Client: A tryptophan in a loop, with two acidic residues just before it, is the most distinctive feature on the face of Incilarin A, a protein from the abalone Haliotis. The binder is a nanobody, which reaches its target mainly through three loops, CDR1, CDR2 and CDR3. Here are the two starting sequences.
Target, Incilarin A: MKYIVLIEIYIVYLSRAQVFGDCLDEWTSYAGSCYALVDAPETWAGAAEICERFGGYLVEITSSDENDFVKRFVKARGNANVWTGGSDLLSAGHWRWLYSRDIITYFEWASGEPEMVSTDRCIQLWSEKAFSWDDTPCDDENAFVCETGTDGPDIVG
Starting nanobody: QVQLVETGGGLVQPGGSLKLSCAASGSISSFWAMGWYRQAPGKQRELVATMTYTGRINSEDSVKGRFTISRDNAKNTVYLQMNSLKPEDTAVYYCNAARLSSSISEYWGQGTQVTVSS

In silico complex, binder last:
Amino acid sequence: MKYIVLIEIYIVYLSRAQVFGDCLDEWTSYAGSCYALVDAPETWAGAAEICERFGGYLVEITSSDENDFVKRFVKARGNANVWTGGSDLLSAGHWRWLYSRDIITYFEWASGEPEMVSTDRCIQLWSEKAFSWDDTPCDDENAFVCETGTDGPDIVG
Amino acid sequence: QVQLVETGGGLVQPGGSLKLSCAASGSISSFWAMGWYRQAPGKQRELVATMTYTGRINSEDSVKGRFTISRDNAKNTVYLQMNSLKPEDTAVYYCNAARLSSSISEYWGQGTQVTVSS
Repeated sequence: MKYIVLIEIYIVYLSRAQVFGDCLDEWTSYAGSCYALVDAPETWAGAAEICERFGGYLVEITSSDENDFVKRFVKARGNANVWTGGSDLLSAGHWRWLYSRDIITYFEWASGEPEMVSTDRCIQLWSEKAFSWDDTPCDDENAFVCETGTDGPDIVG
Repeated sequence: QVQLVETGGGLVQPGGSLKLSCAASGSISSFWAMGWYRQAPGKQRELVATMTYTGRINSEDSVKGRFTISRDNAKNTVYLQMNSLKPEDTAVYYCNAARLSSSISEYWGQGTQVTVSS
């Protein structure tokens, strides 16, 4: 009796830890990360600061699988243009992710993008081009996606 | 509606300690980010420390090692333990609670005065 109950409690505990990292309410889980779309227009820097306040960062799309998910995620939630965490602010024409500081190696530029770089540019998902990527002035105001990694199950309260 | 009530402010000598408390009431959920901002006379309101529901902390460099933020999610309460207080810490301290979904919802307390002088 006691051992059977302990085994069941242990199995339930392991199943929660193994199946999903916990995302906060209203955040969507995908492949070890949590995502939230904020449908409030912000500059790129403003959007980044908002994500940071909630323990996250502007979305960093590092694979075709993640890109497909993020496009479906934002398309299901509206047709506004959406900031990612990508920019060439440190060196024009050289694209980096803000949070990881990694050089961007996976891209899905819309046809004809990126434009000739002569000003600070940030990467948006362009709704009119099926949310393919576009460079645009970082002072434009867009909706945005925050991402955070799951640190395993955090049980509070 | 969310209401935030700060307590624990006051007058303290340099090197002293204070503990601020902020209790949230109303329609608040467990995933709110909560924390403290401060505003000295003639200055912009600035971050002191915030904590997400999962315990991630964002804090100003000048208070690291001296101020400790904690929260009790069962009571919807956030605390700021302030040690080794300096005259430059003198400000009105404001509690903030915010959540992120399709938009940002945030609320502010009325503020509590902290004065550090001999």

Consultant: That tryptophan is the target's W27, and the acids are the target's D25 and E26. Every structure here is computed, and every effect rests on how a structure prediction model scores the interface; nothing is measured. The starting nanobody is the first parent, and a mutant replaces it only if it is predicted to be better.

Client: Start in CDR3 of the binder. What does the S103Y replacement do?

Consultant: It makes no predicted difference, so the parent stays as it is. Tyrosine is much larger than serine and adds an aromatic ring, but neither the parent nor the mutant has a reliably placed interface. The contacts therefore cannot explain the result, or show what either residue does at the target.

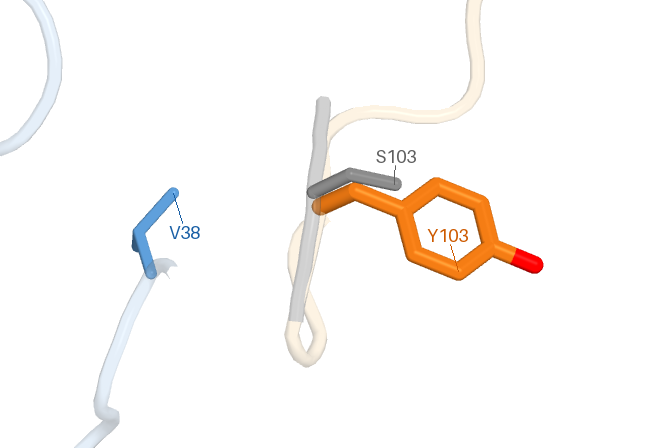
Close-up of S103Y with the target's V38; the old side chain is gray, the new one orange and the target's residue blue. These views use one predicted model apiece and draw its polar contacts as dashes; the text goes by what most predictions agree on, which may be fewer bonds.

Client: Next is a double mutant, A33V in CDR1 with S105K in CDR3. How does it fare?

Consultant: The pair brings a predicted gain and becomes the new parent. The binder's V33 now rests against the target's F54, while K105 makes no lasting contact. What A33 and S105 did before cannot be read, because the old parent has no reliable pose. Valine's larger hydrophobic side chain probably suits the phenylalanine, but the replacements arrive together, so neither can claim the gain alone.

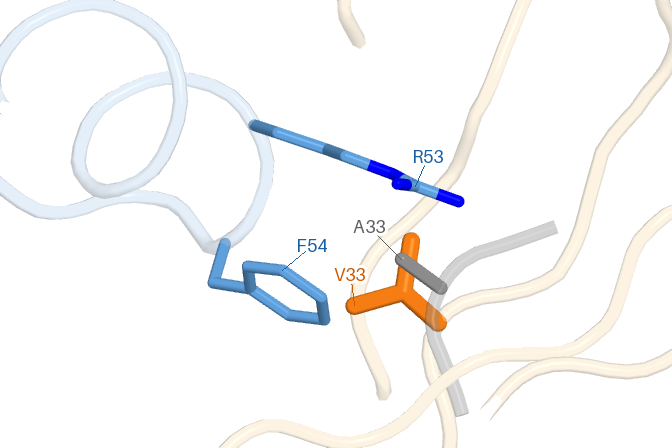
Close-up of A33V with the target's R53 and F54.

Client: On that parent, what about Y53R in CDR2 together with N96R at the start of CDR3?

Consultant: A large predicted loss, and the parent is kept. In the parent, the binder's Y53 lies against the target's L24, and the binder's N96 hydrogen-bonds to the target's R53. The mutant has no dependable pose, so neither new arginine can be assigned a contact. A likely reason is charge: one arginine replaces an aromatic ring beside a leucine, and the other brings a positive group towards a positive residue. Which does more harm is unresolved.

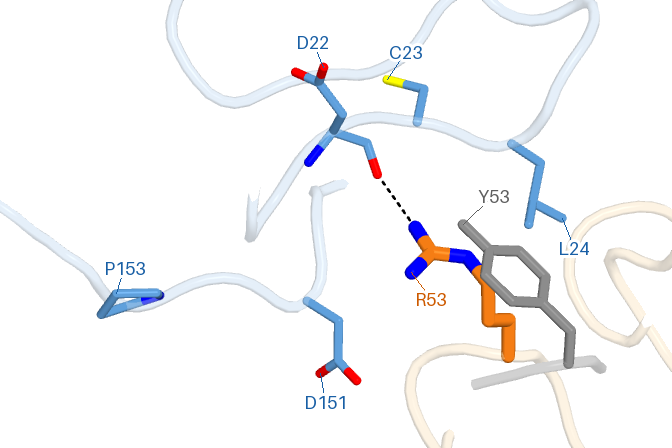
Close-up of Y53R with the target's D22, C23, L24, D151 and P153.

Client: Then R56S in CDR2 with L100F in CDR3?

Consultant: This mutant is predicted to weaken binding severely, so it is not carried forward. The parent's R56 only grazes the target's G55 and G56. Its L100 does far more: its backbone hydrogen-bonds to W27, and its side chain nestles among the target's W27, V38, I50 and F54. In the mutant, neither position has a trustworthy placement. Phenylalanine is hydrophobic too, so its bulkier, flatter shape may be the problem, though the loss of R56 could also contribute.

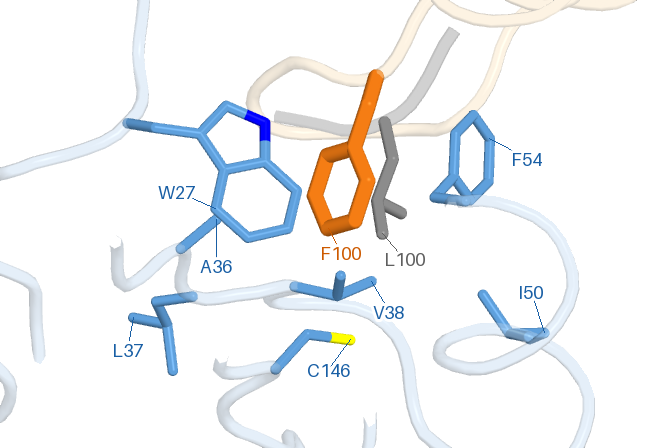
Close-up of L100F with the target's W27, A36, L37, V38, I50, F54 and C146.

Client: Take a single replacement in CDR3, S101G. What happens?

Consultant: Essentially nothing, by prediction, and the parent keeps S101. That serine hydrogen-bonds to the target's E26 and sits against it. Glycine has no side chain to do either, and leaves only faint contacts with the target's E26, L37 and V38. Losing a hydrogen bond would normally suggest a penalty, so the contacts do not explain why the result is level.

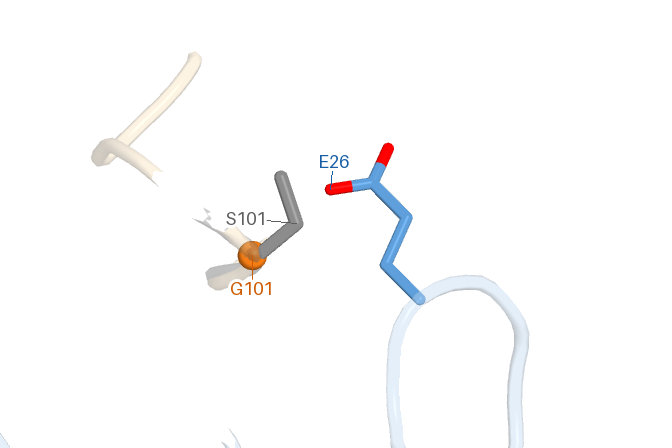
Close-up of S101G with the target's E26.

Client: And S101R, at the same position?

Consultant: Binding is predicted to be unchanged here too, and the parent stands. The serine's hydrogen bond to E26 gives way to salt bridges from R101 to the target's D25 and E26, and the arginine also lies along E26. A positive side chain plainly matches two acids, yet no net benefit appears. The contacts do not show what offsets the added attraction.

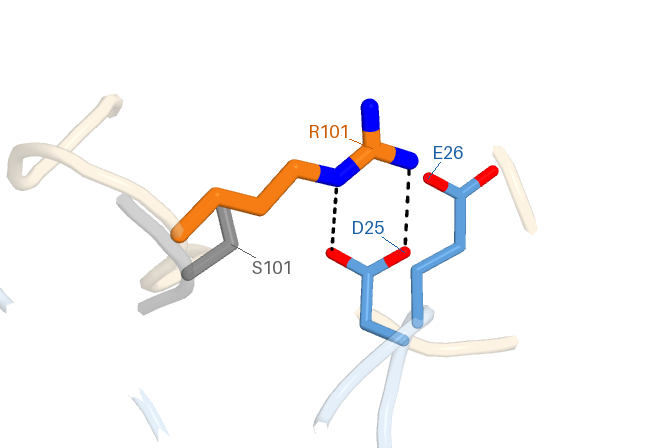
Close-up of S101R with the target's D25 and E26.

Client: Back in CDR1, what does V33G do?

Consultant: It causes a large predicted loss, and V33 stays in the parent. The valine covers part of the target's F54; with glycine, the model no longer finds a reliable pose. Because this is the only change, the effect belongs to position 33. The probable reason is that glycine has no side chain to offer the phenylalanine.

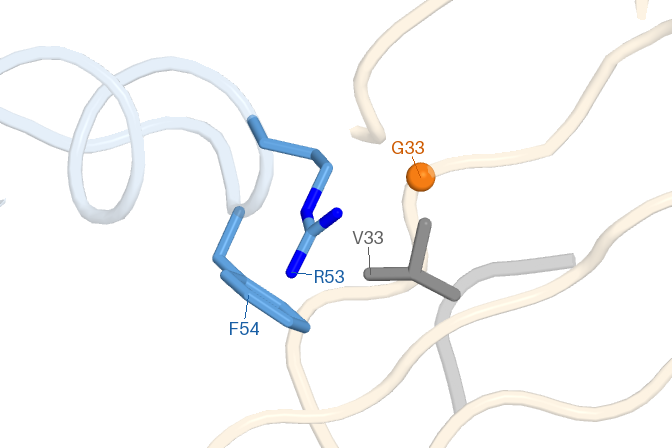
Close-up of V33G with the target's R53 and F54.

Client: A98L in CDR3 also changes the size of a hydrophobic residue. What is its effect?

Consultant: The mutant is predicted to weaken binding, and the parent retains A98. That alanine fits against the target's F54, whereas L98 has no confidently modelled contacts. Both residues are hydrophobic, so the likely difficulty is size: leucine may need more room than this spot allows.

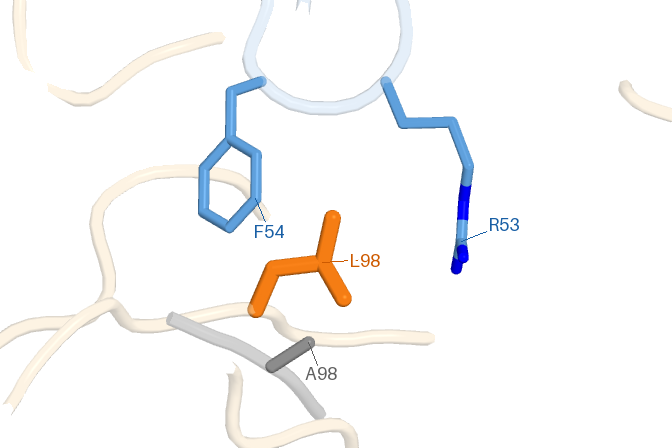
Close-up of A98L with the target's R53 and F54.

Client: Now W32M in CDR1 is paired with Y53F in CDR2. What is the result?

Consultant: A large predicted gain, and the pair enters the parent. The old W32 has only a slight contact with the target's D25, while M32 reaches the target's L24, W27 and F54. At position 53, phenylalanine keeps tyrosine's contact with L24 but drops the hydroxyl group. Methionine's flexible hydrophobic side chain may suit this greasy patch better than the rigid tryptophan. The new contacts are mostly at position 32, but the two replacements are not tested apart.

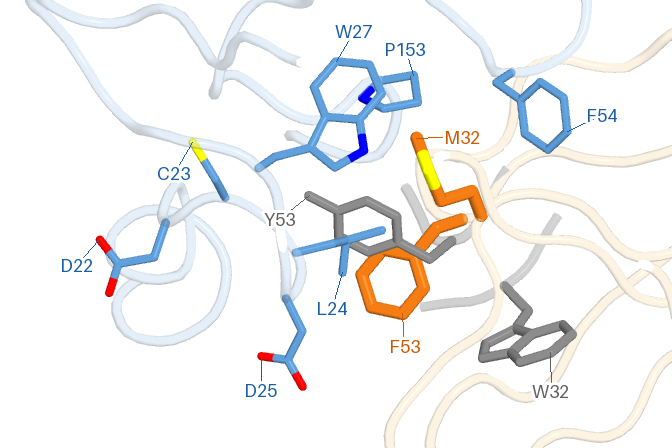
Close-up of W32M and Y53F with the target's D22, C23, L24, D25, W27, F54 and P153.

Client: With that parent, what do S30T in CDR1 and R56Y in CDR2 do together?

Consultant: They produce a large predicted loss, and both are left out. S30 has just a light contact with the target's L24, and T30 has no steady one. R56 is more engaged: its side chain hydrogen-bonds to the backbone of the target's E52 and lies against E52 and G55. Y56 turns up against I155 instead. The loss may reflect tyrosine's inability to replace arginine's long, charged side chain, but S30T is not ruled out as a contributor.

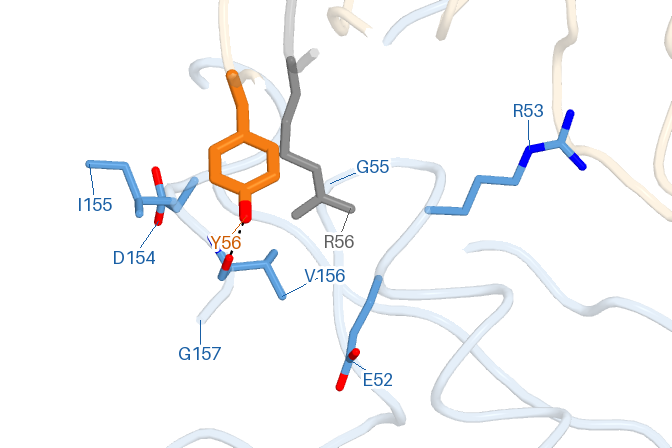
Close-up of R56Y with the target's E52, R53, G55, D154, I155, V156 and G157.

Client: What about V33E in CDR1 with S101I in CDR3?

Consultant: Binding is predicted to weaken greatly, and the parent remains unchanged. V33 still covers the target's F54 in the parent, and S101 still hydrogen-bonds to E26. Neither replacement has a dependable pose. Polarity offers a plausible reason, since glutamate puts a charge where a phenylalanine is covered, and isoleucine cannot make the serine's side-chain hydrogen bond. The pair does not show how the damage divides.

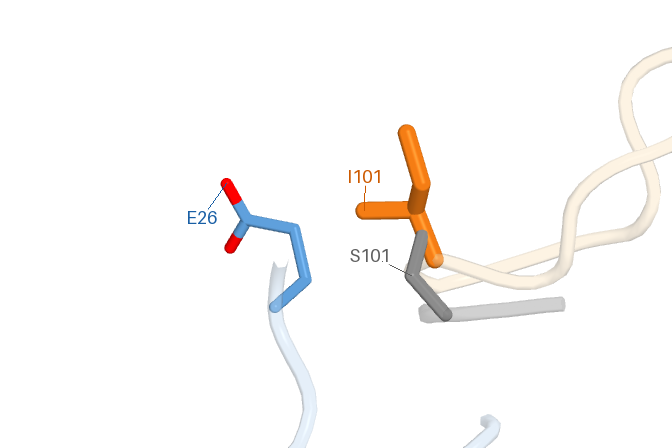
Close-up of S101I with the target's E26.

Client: Try S101G again, now that the parent carries M32 and F53. What does it do here?

Consultant: This time it is a predicted loss, and S101 is kept. The contacts change just as before: the serine's hydrogen bond to E26 disappears, leaving glycine with slight touches on the target's E26, L37 and V38. The missing bond may matter more in this parent, but the contacts do not show why the same replacement was neutral earlier. Its effect depends on the surrounding design.

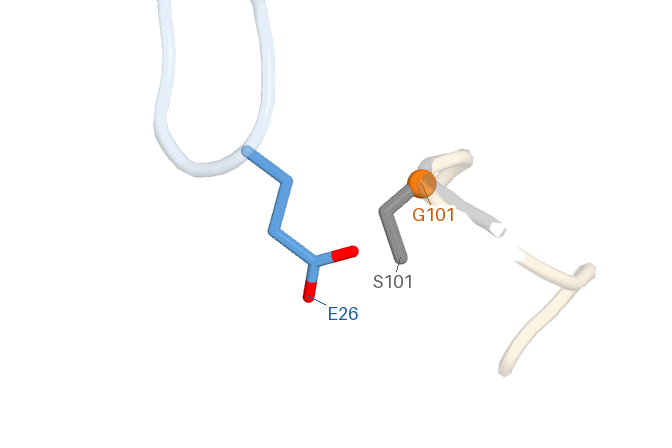
Close-up of S101G in the newer parent, with the target's E26.

Client: Two neighbours in CDR1 change next, S29N and S30K. How do they do?

Consultant: Together they are predicted to weaken binding, so neither is adopted. S29 hydrogen-bonds to the target's D25 in the parent, whereas N29 only brushes L24. Position 30 has a slight contact with L24 whether it holds serine or lysine. The lost bond to D25 is a reasonable explanation, though a contribution from K30 cannot be excluded.

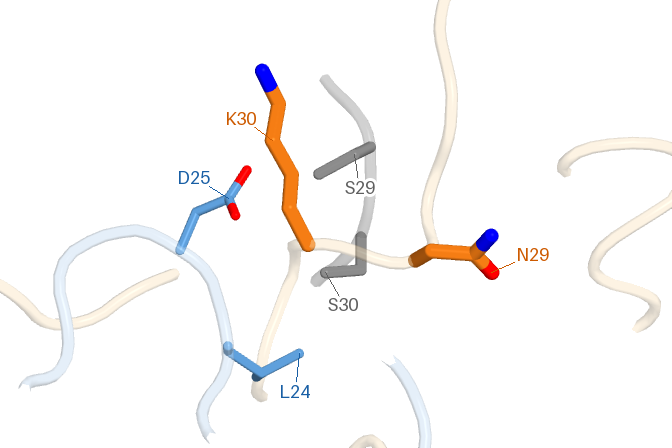
Close-up of S29N and S30K with the target's L24 and D25.

Client: And T54N in CDR2?

Consultant: T54N is predicted to strengthen binding, and it joins the parent. The old T54 sits against the target's G152. N54 instead lies against G55, and its side chain hydrogen-bonds to that glycine's backbone. Nearby, the binder's T52 gains contacts with the target's F54 and G55, and F53 adds one with T148. Asparagine's more polar side chain probably suits the exposed backbone, and as the only replacement, it accounts for the gain.

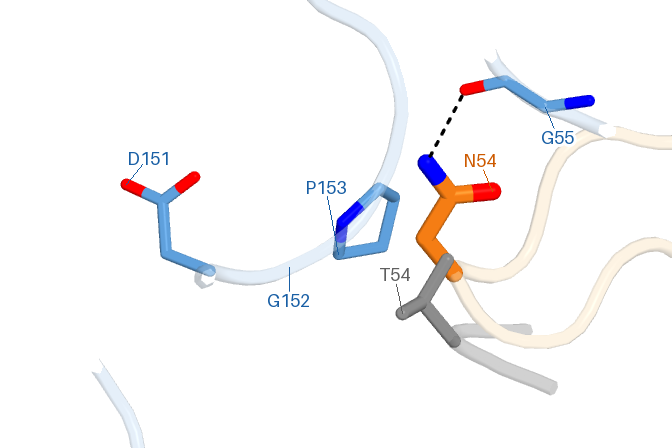
Close-up of T54N with the target's G55, D151, G152 and P153.

Client: What does S30D do in CDR1 of this parent?

Consultant: It leaves predicted binding about level, so S30 stays. Serine has no steady contact here, while D30 places a negative charge near the target's D25, also negative. The binder's R56 also loses its hydrogen bond to the backbone of E52. Both changes look unfavorable, so the contacts do not account for the lack of a penalty.

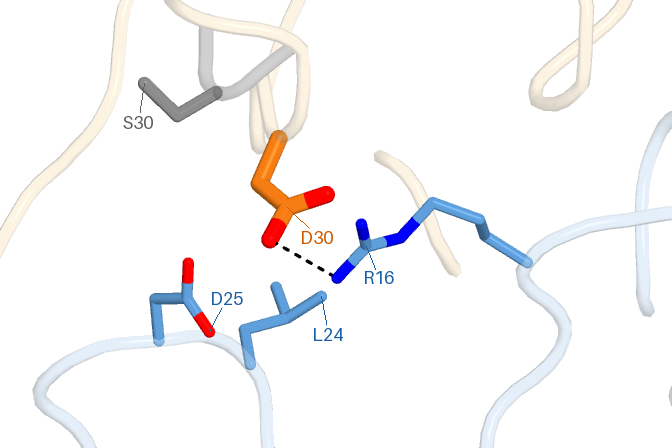
Close-up of S30D with the target's R16, L24 and D25.

Client: Which design is best overall, and what does it carry?

Consultant: The best is the parent that T54N produced. It differs from the starting nanobody by W32M, A33V, Y53F, T54N and S105K, shows a large predicted gain over it, and has a confidently modelled interface.
Final nanobody: QVQLVETGGGLVQPGGSLKLSCAASGSISSFMVMGWYRQAPGKQRELVATMTFNGRINSEDSVKGRFTISRDNAKNTVYLQMNSLKPEDTAVYYCNAARLSSSIKEYWGQGTQVTVSS

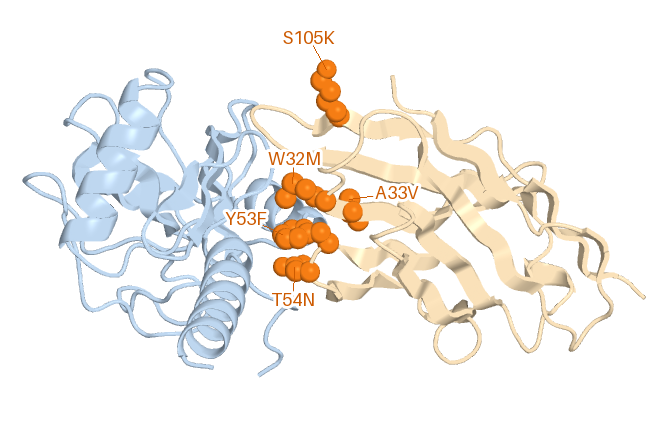
The whole final complex, with the target pale blue, the binder pale orange and the side chains that differ from the start shown as orange spheres.

Client: So what does this target want from a binder?

Consultant: The predictions favor a hydrophobic core around the target's L24, W27 and F54, with polar and charged contacts at its edge. At 33, valine is favored: glycine alone costs a lot, and glutamate fails alongside S101I. M32 and F53 serve the same patch, though their gain is shared. Keep 53 aromatic and avoid arginine there, with the caution that Y53R was tested only with N96R. Position 98 should stay small, as alanine. Leucine is the safer choice at 100, since phenylalanine fails, albeit alongside R56S.

Around that core, N54 suits the backbone of G55. Arginine is favored at 56, where it also forms a salt bridge with the target's D154 in the final model; serine and tyrosine both fare badly there, but only in paired mutants. Serine is a sound choice at 101, facing E26: arginine brings no gain, glycine is neutral or harmful depending on the parent, and isoleucine fails only in company. S29 is also worth keeping for D25, with some doubt because S30K accompanied its replacement.

The final model also shows R99 paired with the target's E26 and E106 with its R53, matches of opposite charge that no replacement tests. Above all, the predictions advise against bulk at 98, against losing the side chain at 33, and against assuming that an extra charge near the acids will help.